# Side-chain swaps in a nanobody designed against a glutaredoxin

The starting design was a 122-residue nanobody (VHH) modelled against a glutaredoxin from Thermodesulfobacteriota.

Target sequence: MLNRHTLPPERVADARKESLAGEEAWKLLAGAREILVAKGKTYQVFDPRTDSKEAILAQALGRTGNLRAPTLRIGDRLLVGFSDSLYSQLVE

Starting nanobody: QVQLQESGGGSVQAGGSLTLSCAASGYTSSIQMTGWFRQAPGKENEGVAAIIFSNGKITYADSVKGRFTISRDNAKDTVYLRMNSLKPEDTAIYYCASIAYDPDTGDNFLYWGQGTQVTVSS

A model of the two together, with the target as the first chain:
Amino acid sequence: MLNRHTLPPERVADARKESLAGEEAWKLLAGAREILVAKGKTYQVFDPRTDSKEAILAQALGRTGNLRAPTLRIGDRLLVGFSDSLYSQLVE
Amino acid sequence: QVQLQESGGGSVQAGGSLTLSCAASGYTSSIQMTGWFRQAPGKENEGVAAIIFSNGKITYADSVKGRFTISRDNAKDTVYLRMNSLKPEDTAIYYCASIAYDPDTGDNFLYWGQGTQVTVSS
Repeated sequence: MLNRHTLPPERVADARKESLAGEEAWKLLAGAREILVAKGKTYQVFDPRTDSKEAILAQALGRTGNLRAPTLRIGDRLLVGFSDSLYSQLVE
Repeated sequence: QVQLQESGGGSVQAGGSLTLSCAASGYTSSIQMTGWFRQAPGKENEGVAAIIFSNGKITYADSVKGRFTISRDNAKDTVYLRMNSLKPEDTAIYYCASIAYDPDTGDNFLYWGQGTQVTVSS
């Protein structure tokens, strides 16, 4: 029912199965104004225009080199992974 | 896996009220949060309200504070959005979404309902 041009927040399919890795994952990450990546019970914030690609990928990719699940775009922000504190930011 | 079904949308006059329901089925004990999101034609999606199941934290977008209330009925695996004092600006497709833990893979997954239309006329 969902489609990309009338979006609710973009669903990224399970990244481990979609092989979103390397330059494909970077293209998605680089297009965001702000990237929030789950880290333990909290999250880390990146700006792809000022933070290094290597630093961002080190946090946003899982052990297999694929973009961590879940990945959610809301507005100009991209949320990667899950933590309680990260998802408290959805409406703030 | 988790399935979500929204209901309760419809048309109302400005100042009216509606209550949306998000009924979950499947492995509902694995759900860690449920939120409501909306998208008006030609606009970006936005978060409306969310409840984090682990600590009960509820958050609201500034545009709906004082007018909307999110609540949870654990016995029915249902999350509600009670919308009062509706404005034409609240017109949108409303979606519920839940994040649920999958113990087989150790990952969390985001699940969406189909959406329900809310139309507020002046």

The structures and binding changes described here all came from a computer model, and none was measured. Residues are numbered sequentially along each chain, without an antibody numbering scheme.

The nanobody sat on a largely hydrophobic surface, using both its loops and its framework. Q32 and M33 in CDR1, with I99 and N108 in CDR3, gathered around target F82, and M33 and I99 also reached target Y87. In CDR2, I52 lay against target D84, S54 hydrogen-bonded to that aspartate, and T59 met target V91. Framework F37 covered target I74 and L90, while the binder's L110 and W112 rested on target L72. Each step tested a swap on the current lead, the best design up to that point.

## N108→V

With N108→V in CDR3, the nanobody was predicted to bind far worse, and the starting design remained the lead. The asparagine had rested against target F82, but the valine variant could not be placed reliably. Valine branches close to the backbone and may have suited the loop's shape poorly, although no dependable contacts were available to check this.

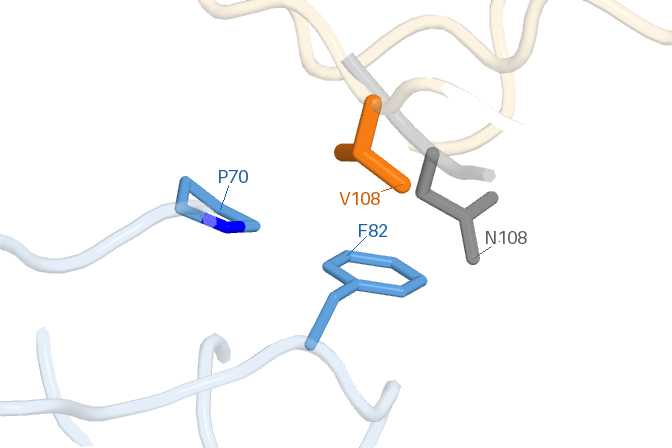
N108→V beside target P70 and F82, with the old side chain in gray, the new one in orange and target residues in blue. The close-ups each come from a single predicted structure, whose polar contacts are dashed; the discussion ignores those that don't recur across predictions.

## K57→N

The CDR2 swap K57→N ranked worse and was dropped. The lysine had only grazed target S88, yet replacing it with a shorter, neutral side chain left the binding mode uncertain. So faint a contact did not explain the decline.

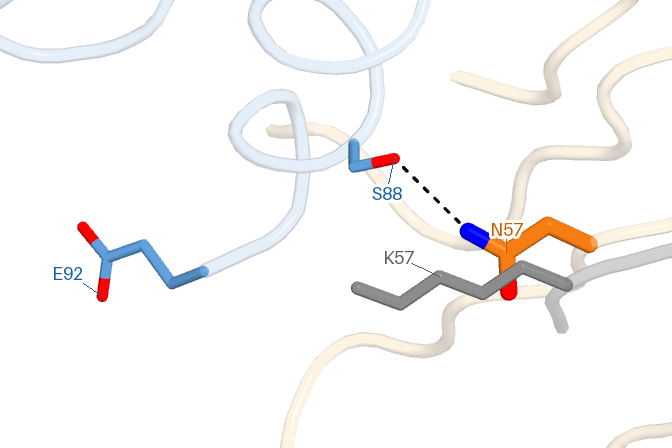
K57→N with target S88 and E92.

## L110→F

L110→F, in CDR3, left predicted binding about the same. The leucine had touched target L72, and the larger ring kept that contact while reaching target P70 and Y87. Elsewhere, binder T59 gained target S88, and binder Y95 lost target P8. The site appeared to have room for a nonpolar ring, but the wider contact brought no net benefit, so leucine stayed.

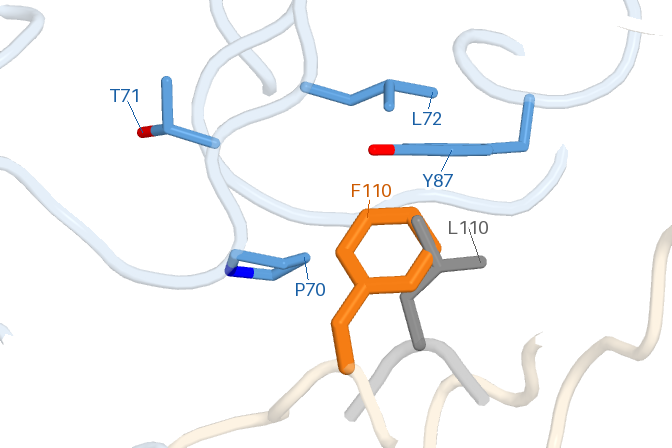
L110→F among target P70, T71, L72 and Y87.

## L110→Y

The L110→Y variant was expected to be a weaker binder than the current lead and was set aside. Where leucine had sat against target L72, tyrosine gave no trustworthy arrangement of the complex. Since phenylalanine had been tolerated, the added hydroxyl was the likely difficulty, perhaps because it needed more space or a polar partner.

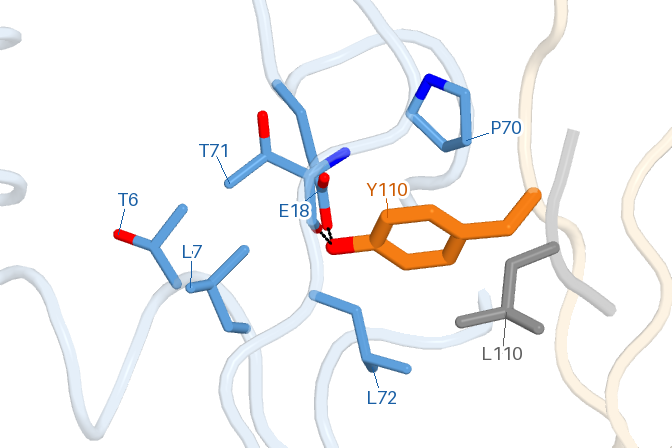
L110→Y with target residues including L7, E18, P70 and L72.

## S54→K

After S54→K in CDR2, the design ranked about level with the current lead, and the swap was not kept. Serine's hydrogen bond to target D84 disappeared, and the lysine only brushed that residue despite their opposite charges. Binder T59 picked up target S88, and binder F109 picked up target R4. Either these contacts compensated or the hydrogen bond had contributed little.

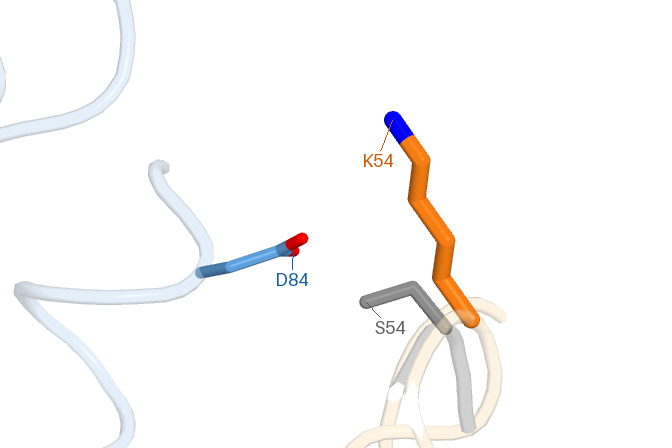
S54→K next to target D84.

## F109→E

F109→E, in CDR3, was predicted to bind better and became the current lead. Neither side chain did much at the interface: phenylalanine had skimmed target R16, and glutamate skimmed target A69. The nanobody shifted, however, and its framework N45 gained a hydrogen bond to the backbone of target R73. The benefit may have come from this reseating, or from putting a water-compatible group where a hydrophobic ring had little to cover.

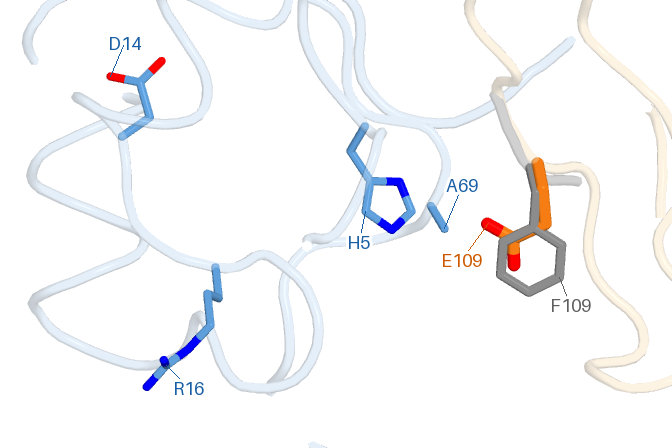
F109→E with target H5, D14, R16 and A69.

## A50→H

Introducing A50→H in CDR2 gave a design that ranked worse, so alanine was retained. It had lain just within reach of target L90. Histidine came near target Y87, S88 and L90 without settling against any of them, and binder I52 lost its contact with Y87. The larger, more polar ring probably disturbed its neighbour's packing while adding little of its own.

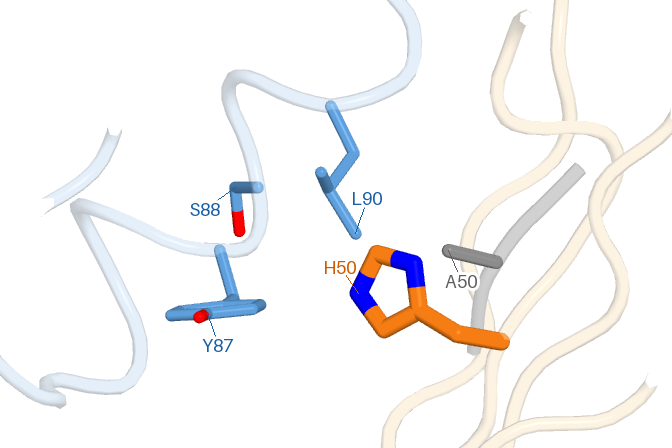
A50→H facing target Y87, S88 and L90.

## I99→V

The I99→V variant was expected to be a far stronger binder and took over as the current lead, with E109 carried along. Valine in this CDR3 position met the same target rings as isoleucine, F82 and Y87, while binder A50 now packed against target L90. Removing a single methylene group may have let the surfaces close more snugly without sacrificing the hydrophobic contact.

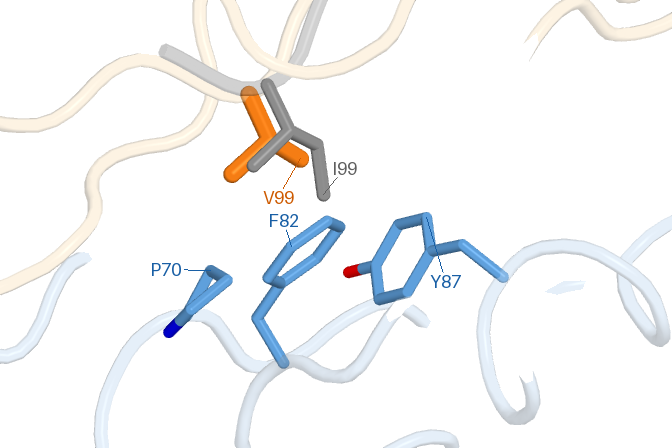
I99→V beside target P70, F82 and Y87.

## I52→T

I52→T in CDR2 ranked far worse and was discarded. Isoleucine had spanned target D84 and Y87, whereas threonine reached only D84. The losses spread, as binder M33 parted from target F82, binder A50 from target L90, and binder T59 from target S88. The isoleucine's nonpolar bulk against Y87 seemed to steady this whole side of the interface, which a smaller, polar residue could not do.

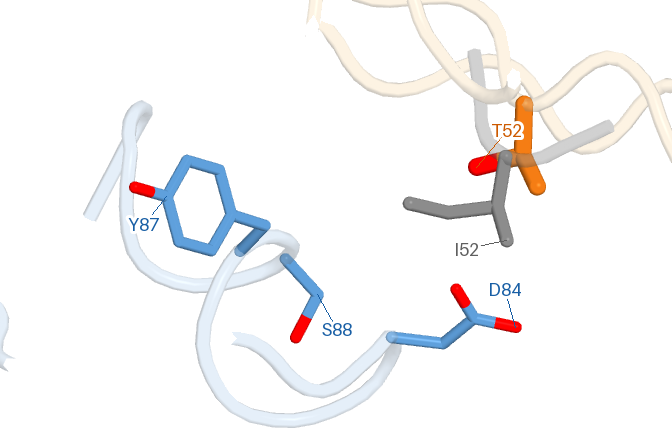
I52→T with target D84, Y87 and S88.

## L110→E

Predicted binding was far worse with L110→E, and the lead was unchanged. The nanobody adopted a different pose, in which glutamate left leucine's partner, target L72, to form a salt bridge with target R11 and lie against target A69 and P70. The ion pair evidently did not make up for the original fit. Together with the phenylalanine and tyrosine results, this suggested that binder position 110 needed a wholly nonpolar side chain.

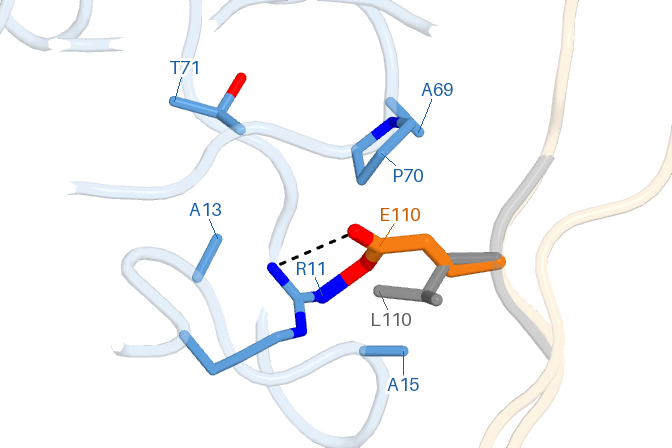
L110→E with target residues including R11, A69 and P70, the old binder laid onto the new pose.

## D107→W

The CDR3 swap D107→W produced what was expected to be a far weaker binder, and it was not adopted. Aspartate had made only glancing contact with target A69. Tryptophan lay against target L28 and T71, and binder N108 reached target P70, but the pose moved. Binder F37 lost target L72, binder A50 lost target L90, and binder N45 lost its hydrogen bond to the target R73 backbone. The bulky ring apparently gained peripheral contacts at the expense of more useful ones.

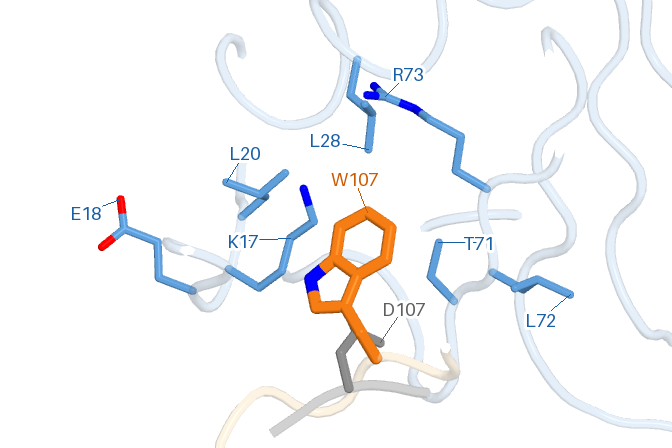
D107→W with target residues including L28, T71, L72 and R73, the old binder laid onto the new pose.

## Q32→V

Q32→V in CDR1 made no appreciable difference to the ranking, and glutamine stayed. Both side chains rested on target F82. The amide therefore seemed dispensable, but a short hydrophobic replacement offered no advantage.

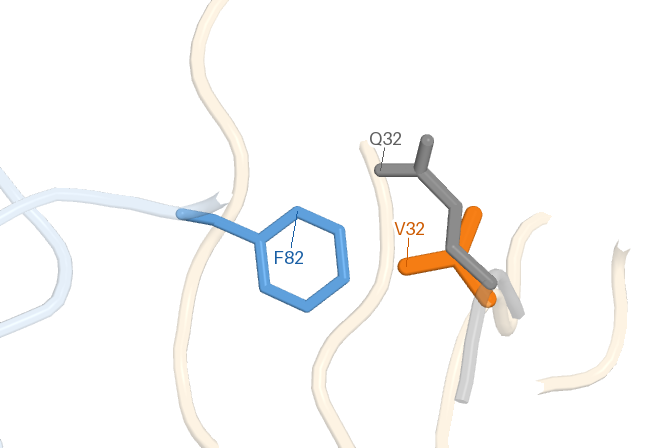
Q32→V against target F82.

## V99→M

With V99→M, the design was predicted to bind far worse, so valine was kept. It had fitted against target F82 and Y87, whereas the methionine variant had no convincing pose. Methionine is hydrophobic too, but longer and more flexible. Valine's advantage over both it and isoleucine pointed to a tight space that favored a compact side chain.

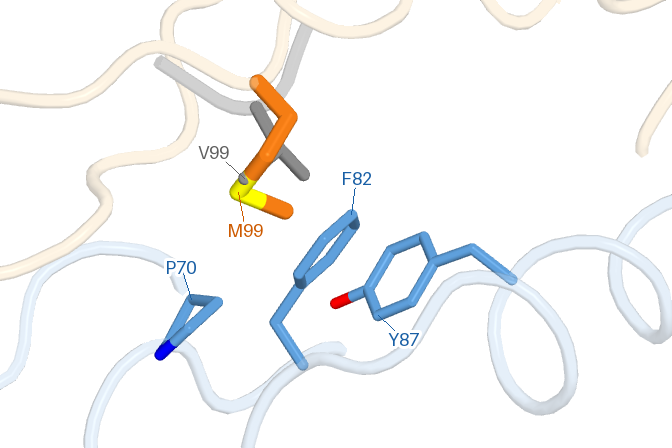
V99→M with target P70, F82 and Y87.

## N108→M

N108→M ranked about the same as the current lead and was not carried forward. Methionine gave up asparagine's contact with target F82 and only lightly met target A69 and P70, so that contact appeared nonessential. The earlier result with valine might thus have reflected branching more than hydrophobicity, although the two swaps were made on different leads.

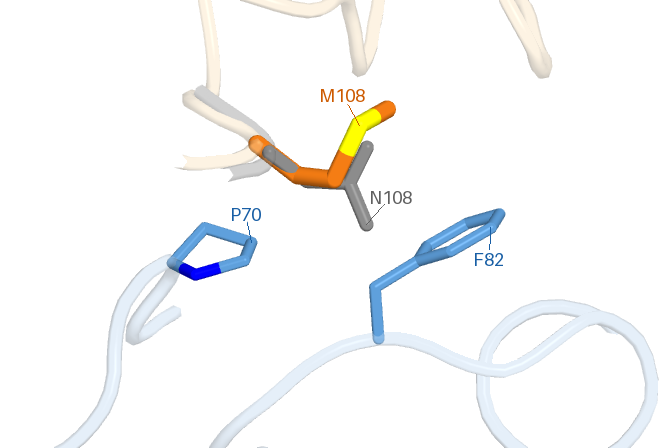
N108→M near target P70 and F82.

## S54→Y

The S54→Y variant ranked far worse and was rejected. Tyrosine leaned on target D84 in place of serine's hydrogen bond, and binder A50 came away from target L90. Lysine had lost the same bond without penalty, albeit on an earlier lead. The likelier cause was therefore the rigid, bulky ring holding CDR2 away from the target.

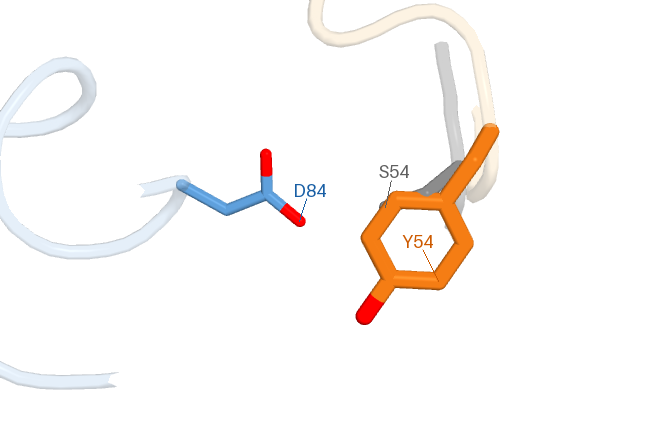
S54→Y next to target D84.

## Q32→L

Q32→L was predicted to bind better and became the current lead. Leucine lay against target F82, as glutamine had, so the contact partner alone did not account for the gain. Given valine's neutral result, leucine probably helped by combining a nonpolar surface with enough reach to cover the aromatic ring.

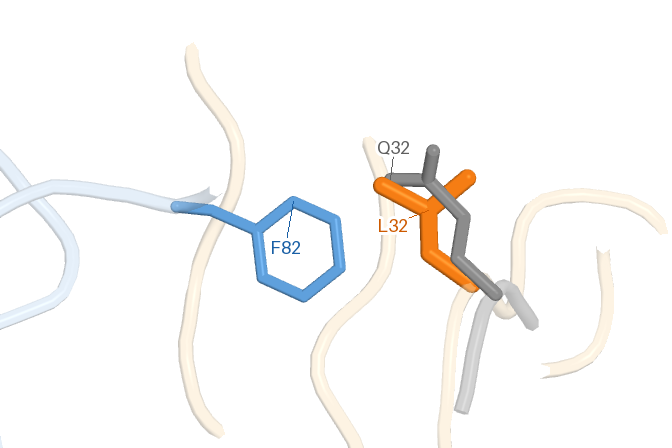
Q32→L against target F82.

## The resulting design

The best design overall carried F109→E, I99→V and Q32→L. It ranked far better than the starting nanobody, and its interface was predicted with confidence.

Final nanobody: QVQLQESGGGSVQAGGSLTLSCAASGYTSSILMTGWFRQAPGKENEGVAAIIFSNGKITYADSVKGRFTISRDNAKDTVYLRMNSLKPEDTAIYYCASVAYDPDTGDNELYWGQGTQVTVSS

Binder L32, M33 and V99 surrounded target F82, with V99 also meeting target P70 and Y87. In the framework, N45 hydrogen-bonded to the backbone of target R73 and G75.

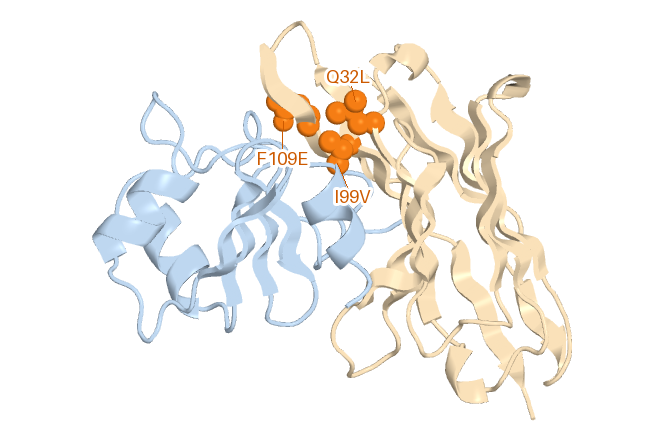
The whole final complex, with the target in pale blue, the binder in pale orange and side chains that differ from the start as orange spheres.

## What the predictions favored for this target

The predictions favored closely sized nonpolar side chains around target F82 and Y87: a compact valine at binder position 99, the longer leucine at 32, and isoleucine at 52. Around target L72, binder position 110 accepted leucine or phenylalanine. Binder M33, F37, N45 and W112 also carried the modelled interface, but they were never varied, so their preferences remained untested.

In CDR2, small residues served well, with alanine at 50 against target L90 and serine at 54 beside target D84, where flexible lysine was also tolerated. At the binder's periphery, glutamate was preferred to phenylalanine at 109, lysine to asparagine at 57, and asparagine or methionine was acceptable at 108.

The predictions argued against bulky rings at binder positions 50, 54 and 107, a longer side chain at 99, threonine at 52, valine at 108, and polar or charged groups at 110. New contacts, even a salt bridge, were a poor exchange when they displaced the nanobody from the hydrophobic surface formed by target L72, F82, Y87 and L90.